# Side-chain substitutions in a minibinder for a Shewanella HPt domain-containing protein

The target is an HPt domain-containing protein from Shewanella.

Target sequence: MIKVDELKALCDDDDAMVEMLLTIYMDEYGQSDSVIQQKYATDDLDGLFQISHELKGMFSNLCAKNAMSLAQVVESSSQAGTIPDESAISNLCGEIQVINEQIKAILQ

Starting minibinder: DRDVRRVRARDARGRIVPFLTYIHRRPTRTLWGVTLPDGQVFLFKFPAGTRNERAFEAASGDVYRVTYDNDRVRIENASAADLQ

Backbone model:
Amino acid sequence: MIKVDELKALCDDDDAMVEMLLTIYMDEYGQSDSVIQQKYATDDLDGLFQISHELKGMFSNLCAKNAMSLAQVVESSSQAGTIPDESAISNLCGEIQVINEQIKAILQ
Amino acid sequence: DRDVRRVRARDARGRIVPFLTYIHRRPTRTLWGVTLPDGQVFLFKFPAGTRNERAFEAASGDVYRVTYDNDRVRIENASAADLQ
Repeated sequence: MIKVDELKALCDDDDAMVEMLLTIYMDEYGQSDSVIQQKYATDDLDGLFQISHELKGMFSNLCAKNAMSLAQVVESSSQAGTIPDESAISNLCGEIQVINEQIKAILQ
Repeated sequence: DRDVRRVRARDARGRIVPFLTYIHRRPTRTLWGVTLPDGQVFLFKFPAGTRNERAFEAASGDVYRVTYDNDRVRIENASAADLQ
């Protein structure tokens, strides 16, 4: 989940800046759970590396430490040339769904 | 609503870097986001109706300058001197 109080502090308690960052995430990565599933289903290791690397960076911006860790597992496996475990994929996609719902509630 | 523009610049090695820029105009200020291909985001704010520019350093060490002037957004490779 996003640590909302930490995110607000990083944005100097500027609600408009927080909303802008969350909007950027939803525009760029709001479908990333589906993208990850597609790349996993086709054994696209380069694609899995790229999306997980980007998500790790973006989750750092959002103060989402658990999501960062889950993205790093997929990133590390893919970088090593290994298809990630199915559980690593499902854990990351599940956390993405949780974060997406959290953001939708905030932007509501 | 949202103003999203694709902007390209060369890094210090001549490689094309694709940026997305997000611009939210408000009566007294403009909010501005710049995204990089690796998921980094830089956020800025400045007074409405002014020409503005900001420099930022990507995790690669490359420095860029983004300029908003009238209805145009540009990003250029820059140097550490441009950060101050």

All structures here are predictions, and every change in binding is a computer model's judgment of them, not a measurement.

## 1. p.Gln40Leu

Problem: Binder Gln40 only grazes target Asn61. What does leucine do here?

Solution: The mutant is predicted to bind much more weakly than the start, which remains the incumbent. It cannot be placed reliably on the target, and so faint an original contact does not explain why.

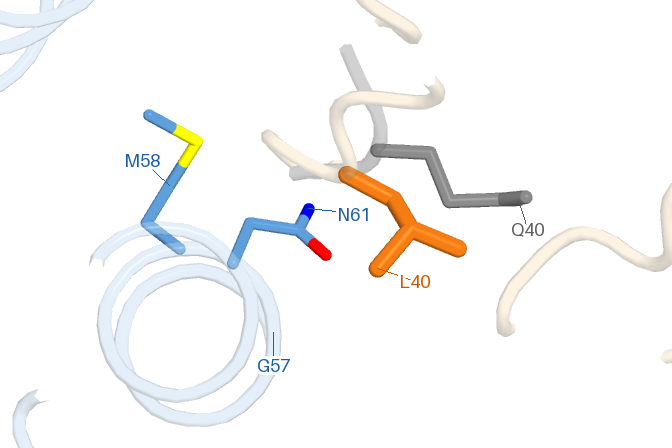
Binder p.Gln40Leu, old side chain gray and new orange, with target Gly57, Met58 and Asn61 in blue. The close-ups each come from a single predicted structure, whose polar contacts are dashed; a bond that most other predictions lack is treated as absent in the text.

## 2. p.His24Trp

Problem: His24, on the binder's second strand, rests against target Met20. How does tryptophan compare?

Solution: It far outperforms histidine in silico, and this mutant becomes the incumbent. Trp24 spans target Glu19, Met20 and Thr23, probably burying more of the helix. Elsewhere, binder Thr35 picks up target Ile24 and Glu28, while binder Arg2 leaves target Thr23.

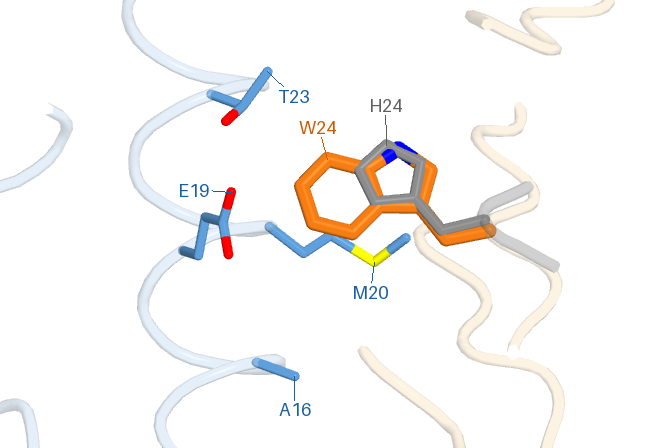
Binder p.His24Trp beside target Glu19, Met20 and Thr23.

## 3. p.Arg2Gln

Problem: Arg2, in a binder loop, forms a salt bridge with target Asp27. What happens with neutral glutamine?

Solution: Predicted binding is much weaker. Gln2 merely brushes target Ala16, Met17 and Met20, and other binder contacts with target Asp27 and Glu28 disappear, suggesting a shifted pose.

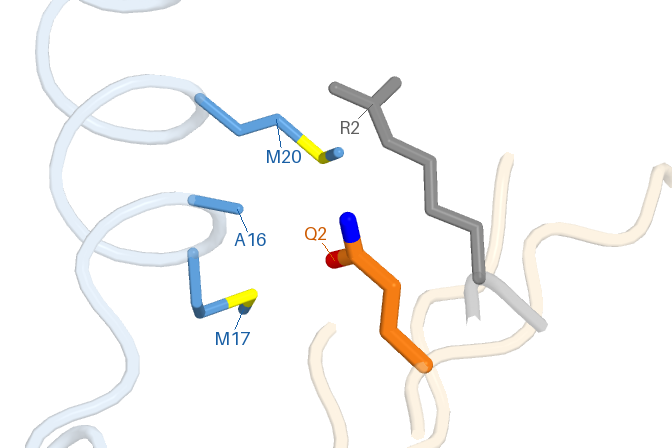
Binder p.Arg2Gln near target Ala16, Met17 and Met20, with the old binder overlaid on the new pose.

## 4. p.Trp24Leu

Problem: Binder Trp24 covers target Glu19, Met20 and Thr23. How does leucine fare in its place?

Solution: It underperforms badly in silico. Of those three residues, Leu24 reaches only Met20. Lost coverage is the likely cost, despite a new salt bridge from binder Arg26 to target Glu19.

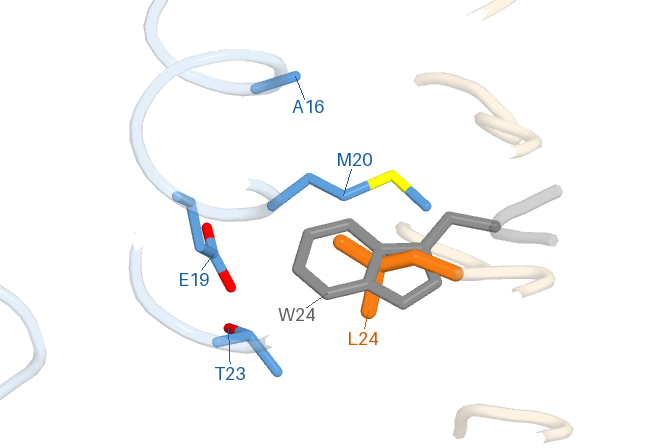
Binder p.Trp24Leu with target Glu19, Met20 and Thr23.

## 5. p.Tyr22Asp

Problem: Binder Tyr22, on the second strand, lies against target Ile24, Asp27 and Glu28, hydrogen-bonding to the last. What does aspartate change?

Solution: The mutant is predicted to bind far more weakly, and no dependable pose emerges. Aspartate removes the ring and probably repels the two target carboxylates.

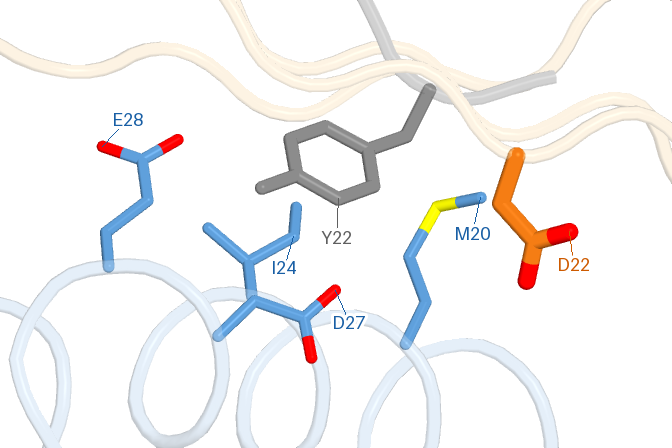
Binder p.Tyr22Asp overlaid on the earlier pose, near target Ile24, Asp27 and Glu28.

## 6. p.Thr35Leu

Problem: Thr35, on the binder's third strand, touches target Ile24 and Glu28 and hydrogen-bonds to the latter. What follows from leucine?

Solution: This mutant is predicted to bind more tightly and takes over as incumbent. Leu35 keeps both neighbors and adds target Tyr29, so extra nonpolar packing seems to outweigh the lost hydrogen bond. New hydrogen bonds also join binder Tyr22 to target Asp27, and the backbones of binder Gly39 and target Met58.

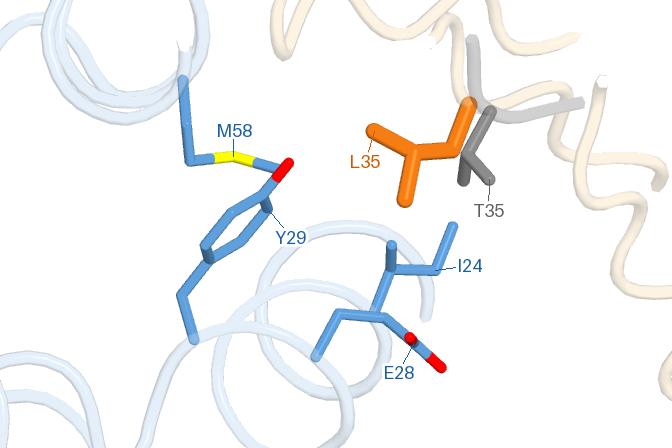
Binder p.Thr35Leu among target Ile24, Glu28, Tyr29 and Met58.

## 7. p.Gly39Asn

Problem: Gly39, on the binder's fourth strand, makes backbone hydrogen bonds to target Met58 and Asn61. What if it becomes asparagine?

Solution: In silico, the mutant underperforms by a wide margin. Asn39 contacts target Tyr29, Glu54 and Met58, but the backbone bond to Met58 goes, and binder Leu35 loses target Ile24 and Tyr29. The added side chain may wedge that packing apart.

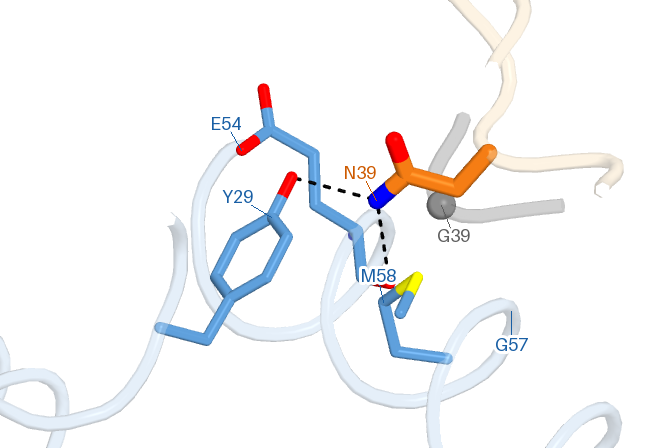
Binder p.Gly39Asn with target Tyr29, Glu54 and Met58.

## 8. p.Arg2Ile

Problem: Binder Arg2 pairs with target Asp27. How does nonpolar isoleucine compare?

Solution: Much weaker binding is predicted, with no trustworthy pose. A branched, greasy side chain may suit this loop poorly, though that is conjecture.

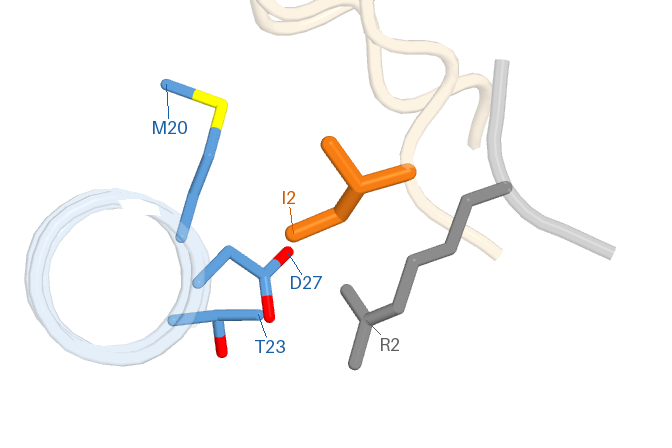
Binder p.Arg2Ile near target Met20, Thr23 and Asp27.

## 9. p.Arg2Val

Problem: What if valine replaces binder Arg2, the partner of target Asp27?

Solution: The mutant greatly underperforms the incumbent in silico. Val2 makes no lasting target contact, although binder Leu31 gains target Met17. Like isoleucine, valine branches close to the backbone, which might constrain the loop.

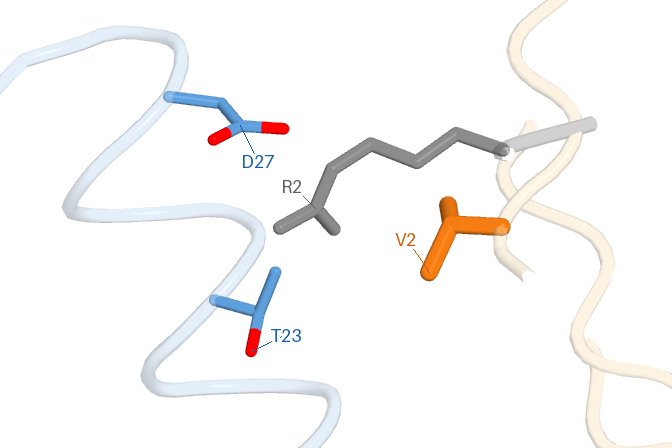
Binder p.Arg2Val near target Thr23 and Asp27.

## 10. p.Tyr22Leu

Problem: Binder Tyr22 now leans on target Ile24 and Asp27 and hydrogen-bonds to Asp27 and Glu28. What does leucine do?

Solution: It is predicted to bind far more weakly, and its placement is uncertain. Leucine offers neither a flat ring nor a hydroxyl, and this partly acidic patch probably favors that combination.

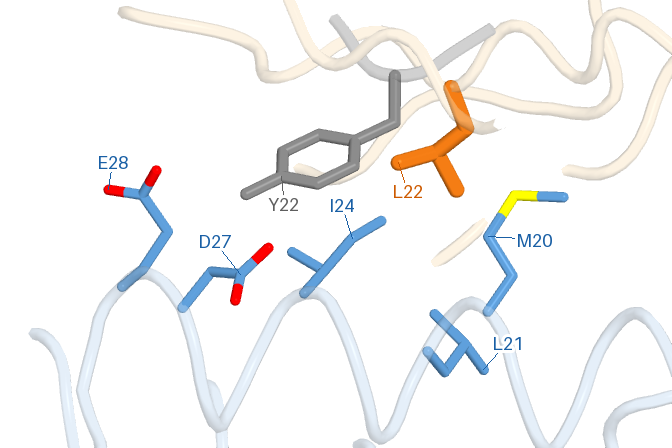
Binder p.Tyr22Leu beside target Ile24, Asp27 and Glu28.

## 11. p.Arg2His

Problem: How does histidine fare in place of binder Arg2 and its salt bridge to target Asp27?

Solution: Predicted binding is about the same, and the incumbent stays. As with valine, His2 has no stable target contact and binder Leu31 gains target Met17. The salt bridge thus looks dispensable, and contacts do not explain why histidine differs from the other replacements.

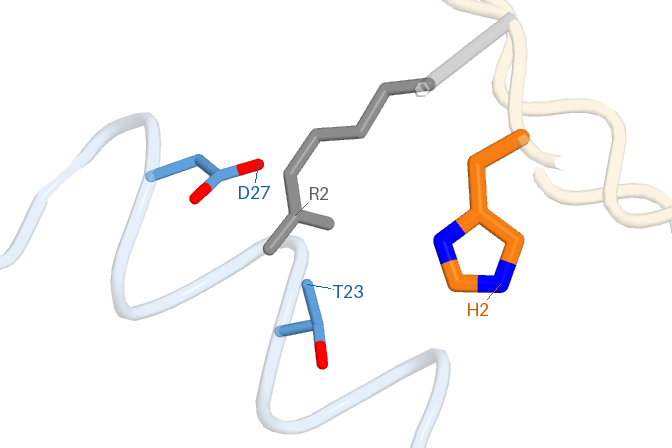
Binder p.Arg2His near target Thr23 and Asp27.

## 12. p.Tyr22Arg

Problem: Binder Tyr22 meets target Ile24 and the acidic Asp27 and Glu28. What does a positive charge do here?

Solution: The mutant underperforms heavily in silico. Arg22 forms a salt bridge with target Glu28 but gives up tyrosine's packing, and binder Arg2, Leu20 and Trp24 lose contacts too. Charge pairing apparently cannot replace the ring's fit.

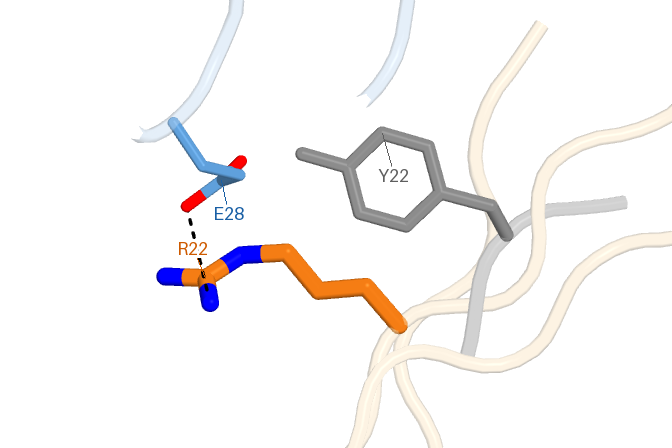
Binder p.Tyr22Arg and target Glu28, with the old binder overlaid on the new pose.

## 13. p.Val41Asn

Problem: Val41, on the binder's fourth strand, nestles among target Leu21, Ile24, Met58 and Asn61. How does similarly sized asparagine compare?

Solution: It is predicted to bind much more weakly, with no reliable pose. Burying a polar amide among mostly hydrophobic neighbors is probably costly.

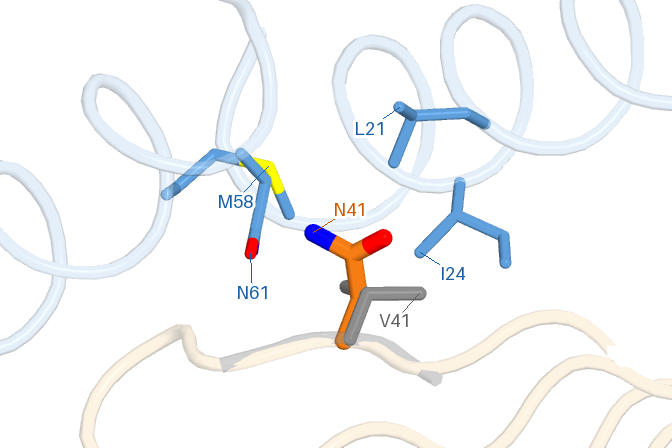
Binder p.Val41Asn overlaid on the earlier pose, with target Leu21, Ile24, Met58 and Asn61.

## 14. p.Trp24Phe

Problem: Binder Trp24 lies across target Glu19, Met20 and Thr23. What happens with phenylalanine?

Solution: The two are roughly level in silico, so tryptophan stays. Phe24 retains target Met20 and Thr23, while binder Arg26 pairs with target Glu19. A ring large enough to reach Thr23, which histidine and leucine miss, seems to be what matters.

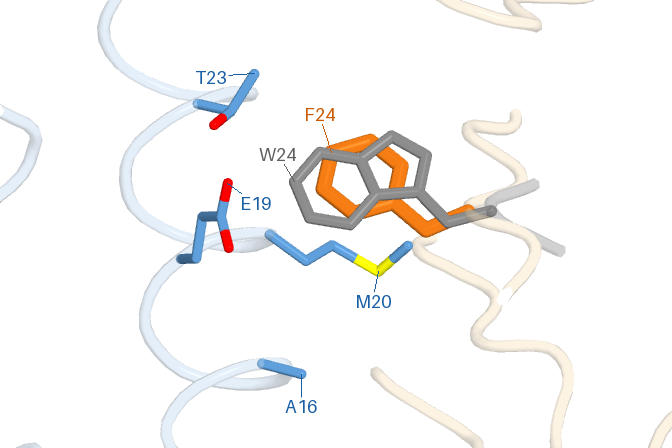
Binder p.Trp24Phe beside target Glu19, Met20 and Thr23.

## 15. p.Lys45Ala

Problem: Binder Lys45, on the fourth strand, forms a salt bridge with target Asp14 and touches target Met17. What does trimming it to alanine do?

Solution: Predicted binding hardly changes, and lysine is kept. Ala45 only skims Met17. Binder Arg29 also pairs with target Asp14, perhaps making the lysine redundant.

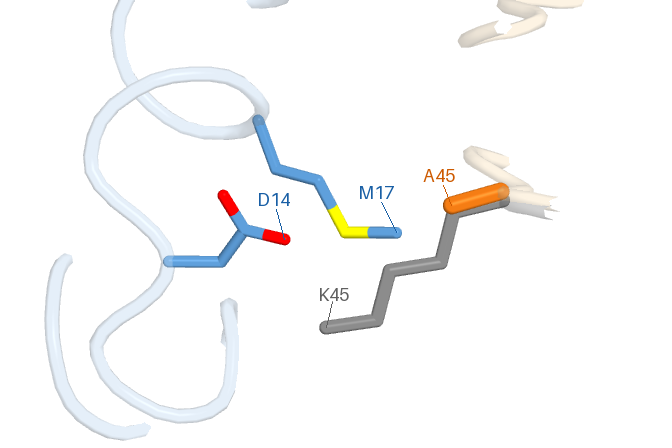
Binder p.Lys45Ala with target Asp14 and Met17.

## 16. p.Trp32Leu

Problem: Trp32, on the binder's third strand, has only glancing contact with target Met20. How does leucine compare?

Solution: The mutant outperforms the incumbent in silico and replaces it. Leu32 is just as peripheral. Binder Arg2 gains packing against target Asp27 and binder Leu43 loses target Leu21, but these shifts do not clearly explain the gain.

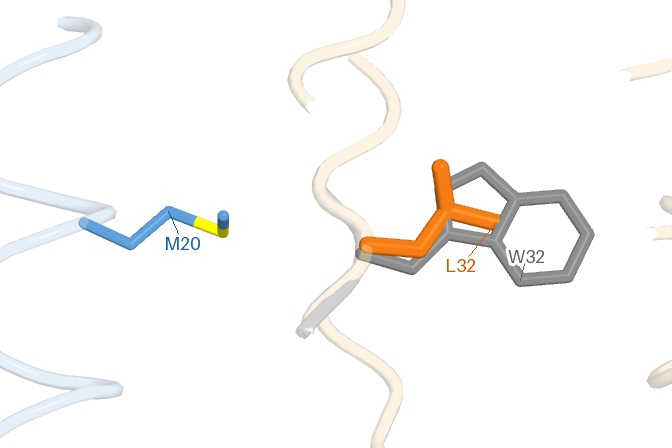
Binder p.Trp32Leu near target Met20.

## 17. p.Gly39Arg

Problem: The backbone of binder Gly39 hydrogen-bonds to target Asn61. What does arginine do here?

Solution: The mutant is predicted to bind far more weakly. Arg39 forms a salt bridge with target Glu54 and a hydrogen bond to target Tyr29, yet binder Leu35 loses target Ile24 and Tyr29. As with asparagine, new polar contacts seem to displace more valuable packing.

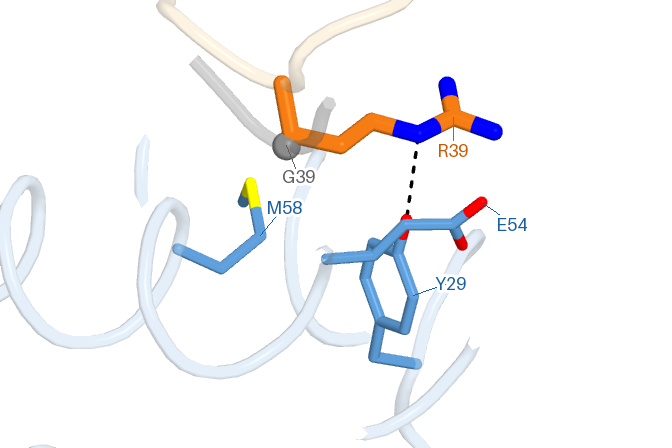
Binder p.Gly39Arg with target Tyr29, Glu54 and Met58.

## The resulting design and what the predictions favor

The best design carries p.His24Trp + p.Trp32Leu + p.Thr35Leu. It is predicted to bind much more tightly than the start, through a confidently modelled interface.

Final sequence: DRDVRRVRARDARGRIVPFLTYIWRRPTRTLLGVLLPDGQVFLFKFPAGTRNERAFEAASGDVYRVTYDNDRVRIENASAADLQ

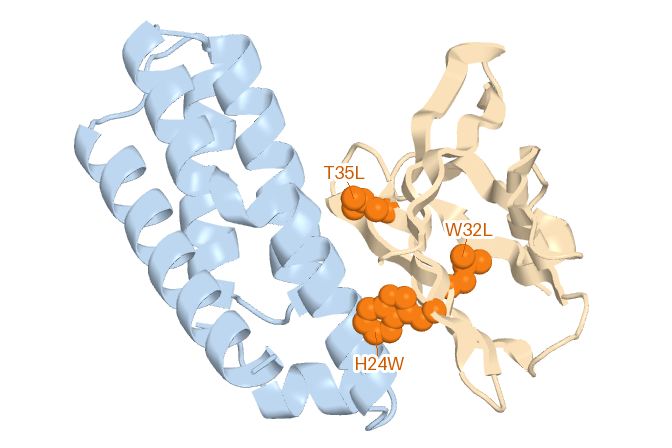
The final complex, target pale blue and binder pale orange, with side chains that differ from the start as orange spheres.

The predictions favor binder strands that lay aromatic and aliphatic side chains across the target's helices. On the binder, that means tryptophan or phenylalanine at position 24, over target Met20 and Thr23, and tyrosine at 22, against target Ile24, Asp27 and Glu28. It also means leucine at 35, reaching target Tyr29, and nonpolar valine at 41, against target Leu21 and Met58. Glycine at 39 appears to leave room for this packing, while leucine is preferred to tryptophan at 32 for unclear reasons.

Individual salt bridges seem to matter less, since binder position 45 tolerates alanine and position 2 tolerates histidine. The predictions disfavor glutamine, isoleucine or valine at 2, loss of the ring at 22 or 24, a polar amide at 41, and bulk at 39, even when it brings new contacts.